Engineer: The site on this cupin domain-containing protein mixes aromatic and aliphatic side chains with charged and polar ones, largely on strands. How does a 76-residue minibinder cover the greasy parts while satisfying the polar groups?

The target is: MKPYYIIVFLFLFSACKTVQTLPDPLEAGWEGKKVCEVLHETKKQRVLKCTFPPNVGHQKHYHKPHFGYTLAGSTFQITDAKGTRTIPVTTGVTWSKDEISEHEVLNVGDSTSVYLIVEPK

The starting binder, our first template, is: QSAEIKIYMKILRKYIKRSMKQNPGGDNADEQFIRVFRDFDKILDSIDHHHHHLLLLLLDDDDDDDDDDDDDAAAA

In silico complex, binder last:
Amino acid sequence: MKPYYIIVFLFLFSACKTVQTLPDPLEAGWEGKKVCEVLHETKKQRVLKCTFPPNVGHQKHYHKPHFGYTLAGSTFQITDAKGTRTIPVTTGVTWSKDEISEHEVLNVGDSTSVYLIVEPK
Amino acid sequence: QSAEIKIYMKILRKYIKRSMKQNPGGDNADEQFIRVFRDFDKILDSIDHHHHHLLLLLLDDDDDDDDDDDDDAAAA
Repeated sequence: MKPYYIIVFLFLFSACKTVQTLPDPLEAGWEGKKVCEVLHETKKQRVLKCTFPPNVGHQKHYHKPHFGYTLAGSTFQITDAKGTRTIPVTTGVTWSKDEISEHEVLNVGDSTSVYLIVEPK
Repeated sequence: QSAEIKIYMKILRKYIKRSMKQNPGGDNADEQFIRVFRDFDKILDSIDHHHHHLLLLLLDDDDDDDDDDDDDAAAA
């Protein structure tokens, strides 16, 4: 009894442990396709360029502290722990997060949207 | 750690905004962005060697673009 309770218990724990890690922005994609690419990476920072045609999003992912710059705006639906909101994102708008954050986003606008994401190391 | 990252992000934000305002994107936008970040890395190396980050802070005082930030607009 004891040996196979241990074996079954380990299988259950193994399955539970593999479920909950979120991808980073580069690993995350949309419908099996990546949406970000690395433009520049050094010991001090990684710079991603993320591109979202209309109706393309970014599956739920986490960010380390980062700075974002909007190269081409659109209208985005953003879902995070507080819920879902739909906002216009204007070309040239920036943001920064100084702690780990998580969200899923979707370009619900009519234009391709493009962002630089700068991650300090 | 959090305070150090906030300072770094402020300097980076002001540098990138200024650089993108001068060159808002053309036929070779990716190469322009890479050059902007490469030049930023050189500036950081100079500051790290000589502790001249106060010069960047003084330059940042001439720039009141903080009202253009919208942290709710984190779309990526």

Analyst: Every structure and binding outcome here is computed, not measured. Substitutions are always in the binder, and the partners they touch are the target's.

Engineer: Start in helix 2 with aspartate 30 to tyrosine, phenylalanine 40 to tyrosine and leucine 44 to glutamine. Asp30 pairs with target Lys49, Phe40 grazes Gln45, and Leu44 rests on Lys44. Positive, negative or null for affinity?

Analyst: Strongly negative, most likely. No reliable pose emerges, and the three effects cannot be separated.

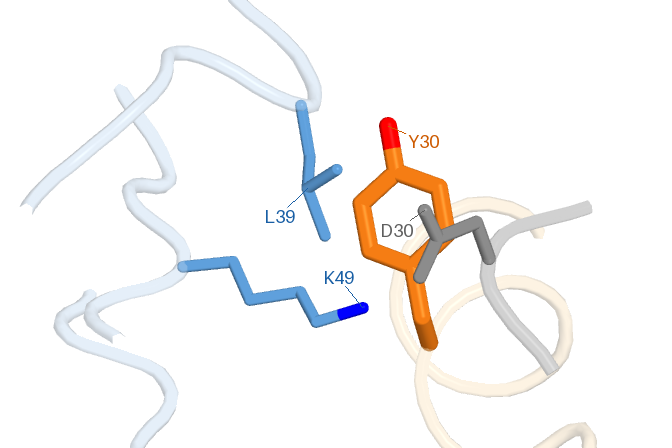
Aspartate 30 to tyrosine, overlaid on the earlier pose near Leu39 and Lys49, with the old side chain gray, the new orange and the target blue. In every panel, a dashed line is a polar contact in that particular model; the text goes by what most predictions agree on, which may be fewer bonds.

Engineer: Ile16, in helix 1, lies against target Phe67 and Tyr69. How does isoleucine 16 to threonine change affinity?

Analyst: It probably lowers it sharply, leaving no dependable pose. A smaller, polar side chain presumably covers those rings poorly.

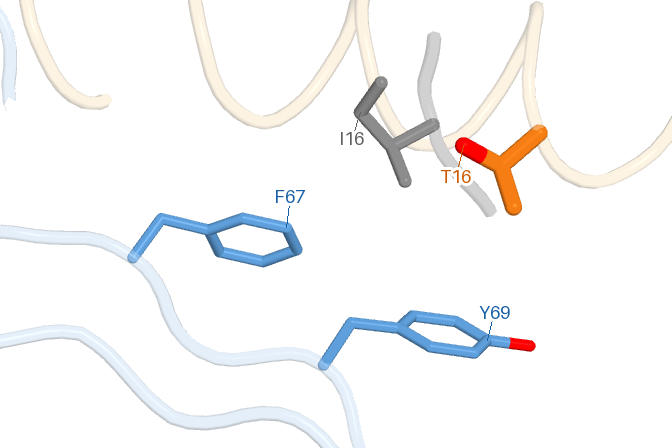
Isoleucine 16 to threonine, overlaid on the earlier pose beside Phe67 and Tyr69.

Engineer: How do lysine 6 to leucine, phenylalanine 33 to histidine and aspartate 68 to glutamate look? Helix 1's Lys6 pairs with target Asp98, helix 2's Phe33 touches Leu39, Leu71 and Leu116, and the tail's Asp68 brushes Val93 and Thr94.

Analyst: Very poor; predicted binding deteriorates and the pose is uncertain. Polar histidine among leucines may contribute, as may the lost salt bridge.

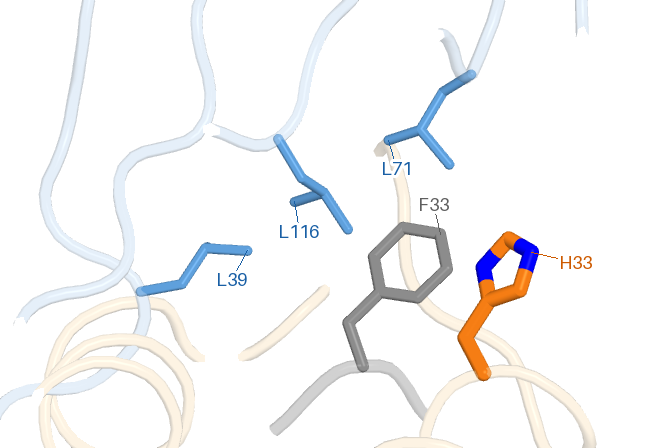
Phenylalanine 33 to histidine, overlaid on the earlier pose among Leu39, Leu71 and Leu116.

Engineer: In the tail, Asp70 hydrogen-bonds to target Thr94, backbone to backbone. What happens with aspartate 70 to histidine?

Analyst: Predicted binding stays level, so the template stands. His70 adds contact with Val93 and keeps the backbone bond, which apparently needs no particular side chain.

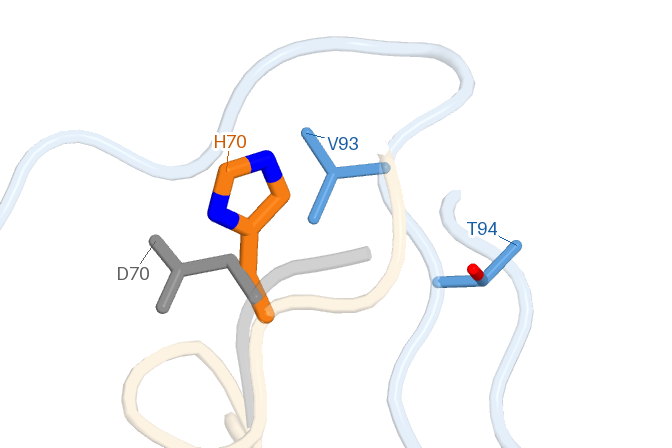
Aspartate 70 to histidine, beside Val93 and Thr94.

Engineer: Ile34, in helix 2, touches target Leu39. Would isoleucine 34 to leucine give a stronger or weaker binder?

Analyst: Much stronger, by prediction, and it becomes the template. Leu34 still touches Leu39, while binder Met9 gains Pro65, Arg13 bonds to Thr94, and Phe33 trades Leu71 for Phe67. Leucine's different branching and greater helix preference may let both helices settle better.

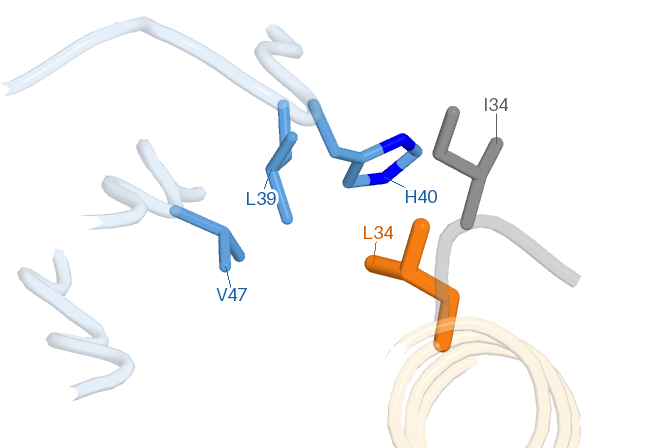
Isoleucine 34 to leucine, near Leu39, His40 and Val47.

Engineer: Rate arginine 38 to isoleucine, where helix 2 only skims target His40.

Analyst: Strongly negative, most likely, with no trustworthy pose. So faint a contact does not explain it.

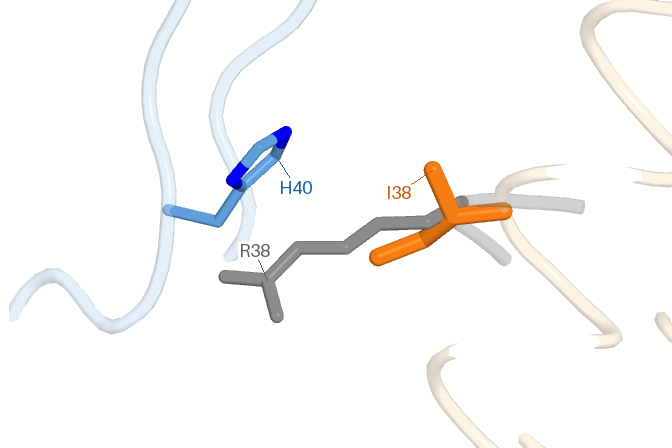
Arginine 38 to isoleucine, overlaid on the earlier pose near His40.

Engineer: How do phenylalanine 33 to isoleucine, arginine 35 to glutamine and leucine 44 to valine, all in helix 2, change affinity? Phe33 now touches target Phe67, Tyr69, Leu116 and Val118; the others have no lasting contact.

Analyst: They probably leave it unchanged, and are not kept. Ile33 meets Leu39, Leu71 and Leu116, while the other two remain uninvolved. An aliphatic group seems able to replace the ring.

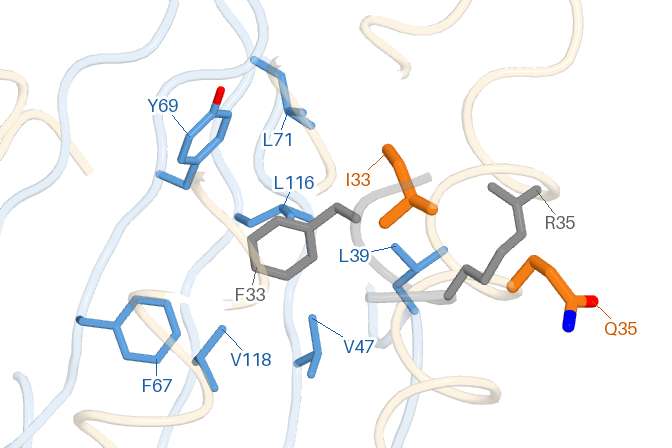
Phenylalanine 33 to isoleucine and arginine 35 to glutamine, with Leu39, Leu71 and Leu116 among the target residues.

Engineer: How do glutamine 1 to alanine, phenylalanine 33 to isoleucine and phenylalanine 37 to isoleucine look? Gln1, at the N-terminus, has no steady partner. Phe33 is as before, and Phe37, a turn along, touches target His40, Gln45, Val47 and Val118.

Analyst: Promising: predicted binding improves, and all three enter the template. Ala1 touches Pro65, and its backbone bonds to Asp98 and Glu99. Ile33 keeps Tyr69 and Leu116; Ile37 keeps Gln45. Smaller side chains may let the binder reseat, but no single substitution can take the credit.

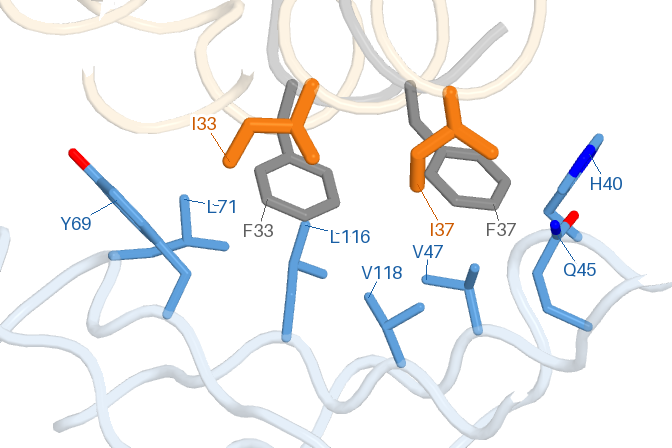
Phenylalanines 33 and 37 to isoleucine, near Gln45, Tyr69 and Leu116.

Engineer: What happens with tyrosine 8 to phenylalanine, methionine 9 to serine and alanine 75 to valine? In helix 1, Tyr8 bonds to target Gln45 and touches Pro120, while Met9 covers Pro65, His66, Phe67 and Pro120. The tail's Ala75 meets Phe76, Val89 and Tyr115.

Analyst: Binding probably deteriorates greatly. Phe8 lacks the hydroxyl for Gln45, Ser9 retains only Phe67, Val75 trades Val89 for Ile78, and binder Ala1 lets go. Helix 1's losses are a plausible cause.

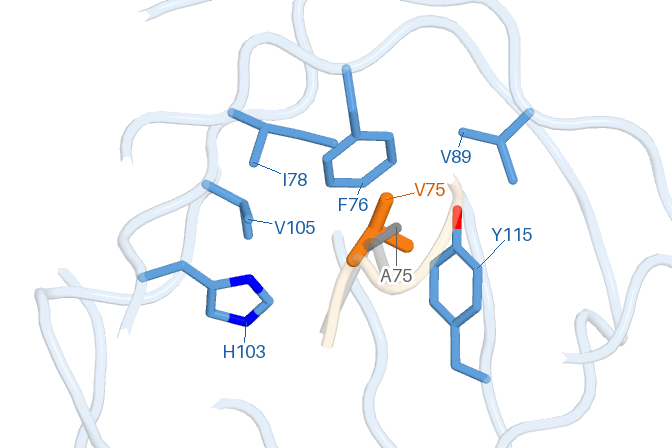
Alanine 75 to valine, near Phe76, Ile78, Val89 and Tyr115.

Engineer: Asp30 pairs with target Lys49 and touches Leu116. Stronger or weaker with aspartate 30 to alanine?

Analyst: Neither; the prediction is comparable, and the template stays. Ala30 keeps Leu116, so the salt bridge seems dispensable.

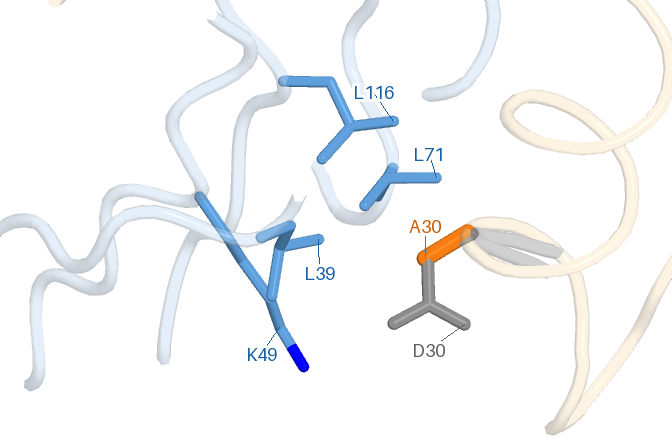
Aspartate 30 to alanine, near Lys49 and Leu116.

Engineer: Rate isoleucine 37 to leucine, where helix 2 rests on target Gln45.

Analyst: Negative, most likely. Leu37 reaches Val118 instead, while binder Ile5 loses Pro120 and Leu12 loses Phe67. The altered shape may shift helix 1.

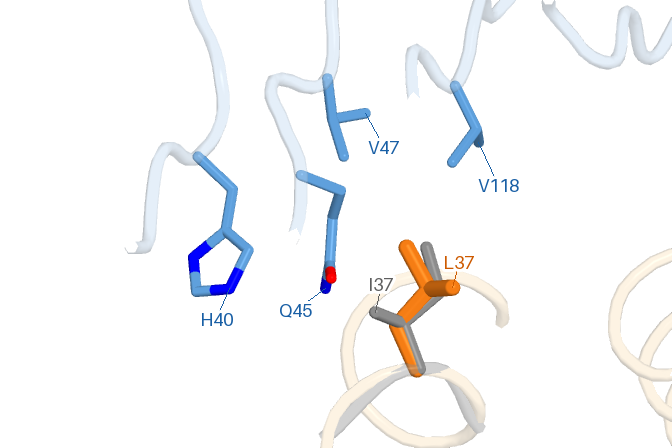
Isoleucine 37 to leucine, near Gln45 and Val118.

Engineer: Helix 2's Ala29 just reaches target Leu71. How does alanine 29 to threonine change affinity?

Analyst: It probably lowers it. Thr29 sits against Leu71, but binder Arg13 loses its bond to Trp95's backbone. That bond also goes in the neutral Ala30 variant, so threonine's polarity or weak helix preference is likelier responsible.

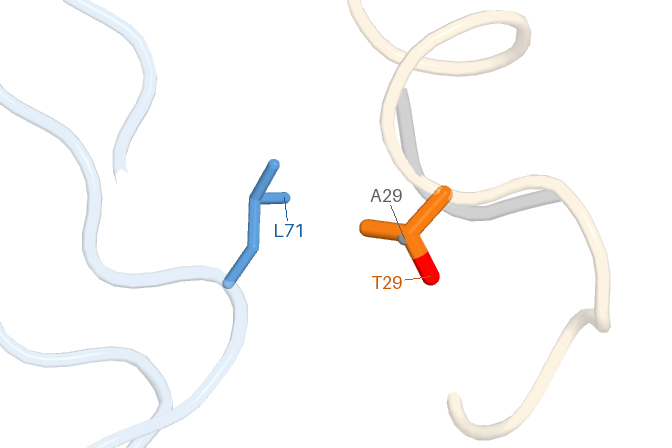
Alanine 29 to threonine, beside Leu71.

Engineer: How do aspartate 41 to glutamate, aspartate 72 to alanine and alanine 76 to leucine look? Helix 2's Asp41 touches target Lys44 and bonds to Gln45. In the tail, Asp72's backbone bonds to Arg85; Ala76 meets Cys50, Phe52, Tyr115 and Ile117, its backbone bonding to His58, His61 and His63.

Analyst: Unremarkable, with predicted binding unchanged; none is kept. Glu41 adds bonds to His40 and Thr42, Ala72 loses Arg85, and Leu76 leaves the histidines, touching Trp95 and Tyr115. Gains may offset losses.

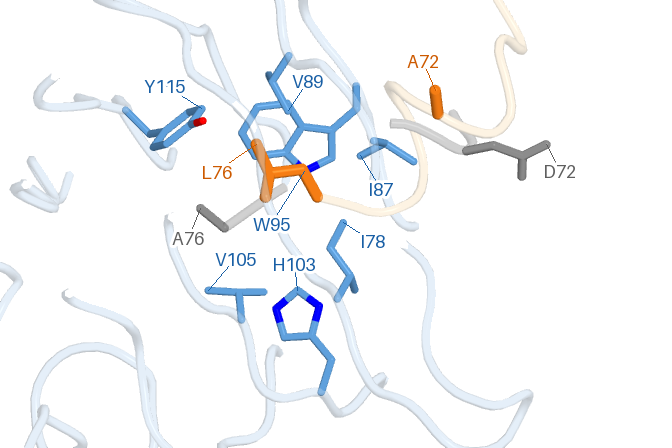
Alanine 76 to leucine and aspartate 72 to alanine near Ile87, Trp95 and Tyr115, with the old binder overlaid on the new pose.

Engineer: What happens with leucine 12 to arginine, aspartate 70 to serine and aspartate 72 to asparagine? Helix 1's Leu12 touches target Phe67; the aspartates' backbones hold Thr94 and Arg85.

Analyst: Binding probably deteriorates badly. Arg12 bonds to Gln45, which binder Tyr8 loses. Ser70 drops Thr94, while Asn72 still bonds to Arg85. Both tail positions have tolerated other changes, so I suspect the charge beside Phe67.

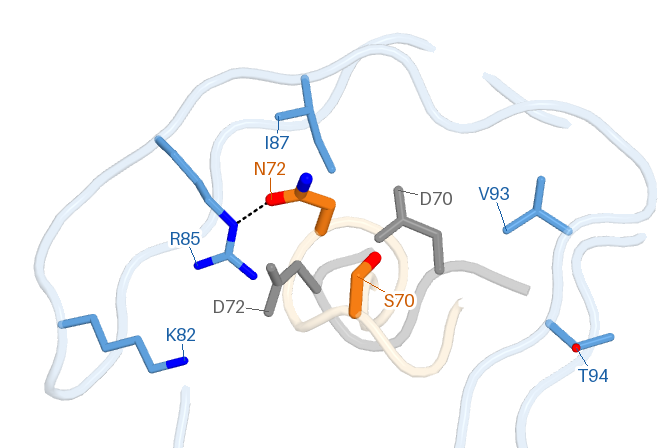
Aspartate 72 to asparagine and aspartate 70 to serine, near Arg85 and Thr94.

Engineer: Stronger or weaker with isoleucine 16 to leucine, aspartate 30 to leucine and alanine 73 to arginine? Ile16 touches target Phe67 and Tyr69, Asp30 Lys49 and Leu116, and the tail's Ala73 Val89.

Analyst: Weaker, by prediction. Leu16 keeps both rings, Leu30 exchanges Lys49 for Leu39, and Arg73 moves to Ile87 and Val93. Binder Leu34 loses Val47, hinting at crowding, but the cause is unresolved.

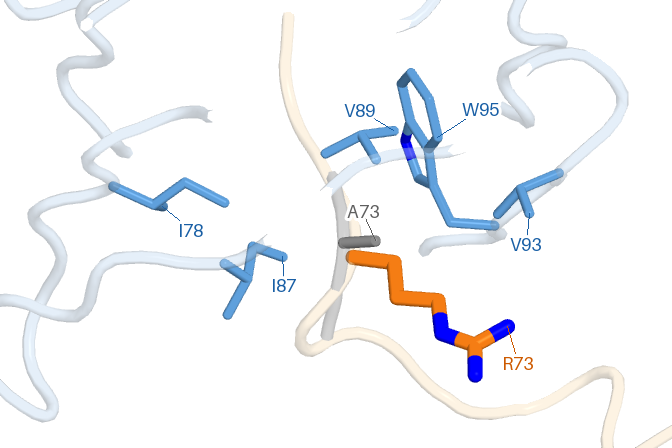
Alanine 73 to arginine, near Ile87, Val89 and Val93.

Engineer: Rate aspartate 41 to tyrosine, where helix 2 touches target Lys44 and bonds to Gln45.

Analyst: Negative, most likely. Tyr41 touches both without the hydrogen bond, and binder Tyr8 loses Gln45 and Pro120. The ring may disrupt a polar cluster that either acid can serve.

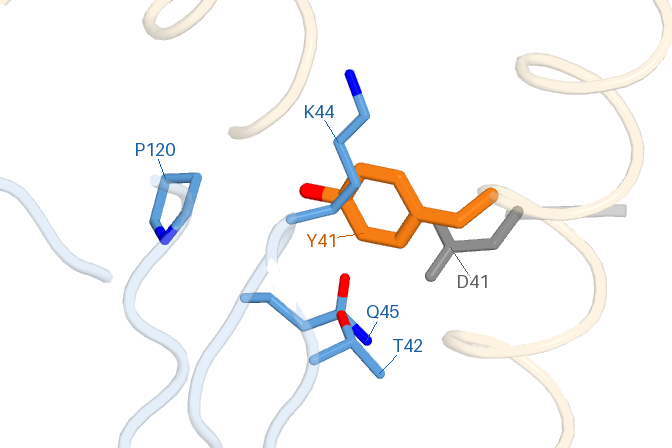
Aspartate 41 to tyrosine, near Lys44, Gln45 and Pro120.

Engineer: How do arginine 13 to glycine, aspartate 71 to glutamate and alanine 76 to leucine change affinity? Helix 1's Arg13 touches target Phe67 and Thr94 and bonds to Trp95 and Ser96. The tail's Asp71 engages Trp95, Ser96 and Lys97, and Ala76 sits by the histidines.

Analyst: They probably lower it. Gly13 only grazes Phe67, Glu71 disengages, and Leu76 shifts toward Ile78, Val89 and His103. Leu76 appeared in a neutral variant, so the other two are likelier causes; glycine also tends to weaken helices.

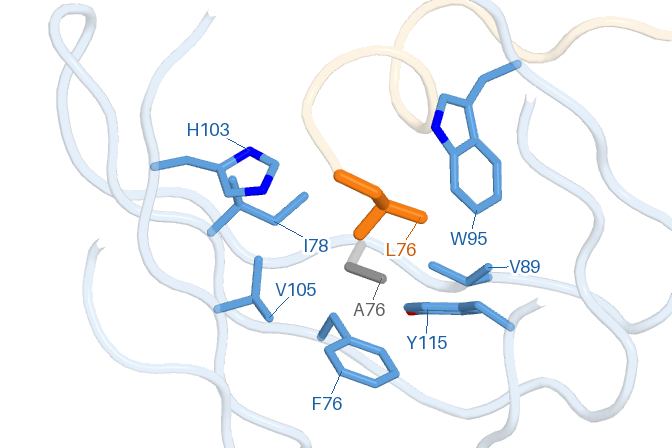
Alanine 76 to leucine near Ile78, Val89 and His103, with the old binder overlaid on the new pose.

Engineer: Which design comes out best?

Analyst: The template carrying Ala1, Ile33, Leu34 and Ile37. Its modelled interface is confident, and it is predicted to bind far better than the start.

Its sequence is: ASAEIKIYMKILRKYIKRSMKQNPGGDNADEQILRVIRDFDKILDSIDHHHHHLLLLLLDDDDDDDDDDDDDAAAA

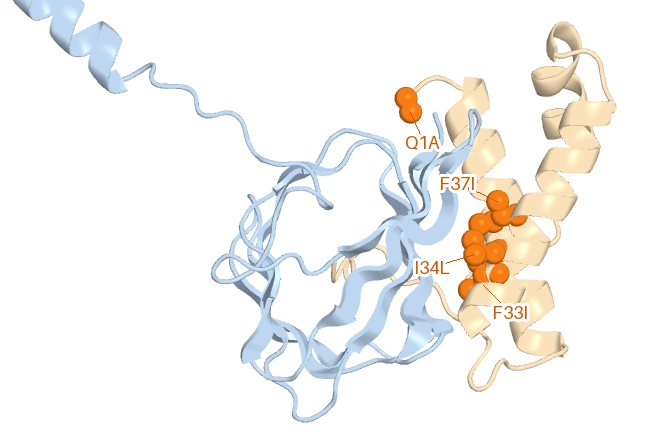
The final complex, with the target pale blue, the binder pale orange and the changed side chains as orange spheres.

Engineer: What does this target want from a binder?

Analyst: The predictions favor nonpolar side chains at binder positions 9, 12 and 16 around target Phe67, with position 16 the one tested alone. On helix 2, shape matters: leucine is favored at 34 against Leu39 and isoleucine at 37 beside Gln45, while 33 accepts isoleucine or phenylalanine against Leu116.

They also favor keeping binder Tyr8 and an acid at 41 for target Gln45, Arg13 for Trp95 and Ser96, and Arg38 for unclear reasons. The tail binds largely through its backbone and alanines, and positions 30 and 70 allow some freedom. Avoid polar groups against Phe67 and Tyr69, threonine at 29 and tyrosine at 41.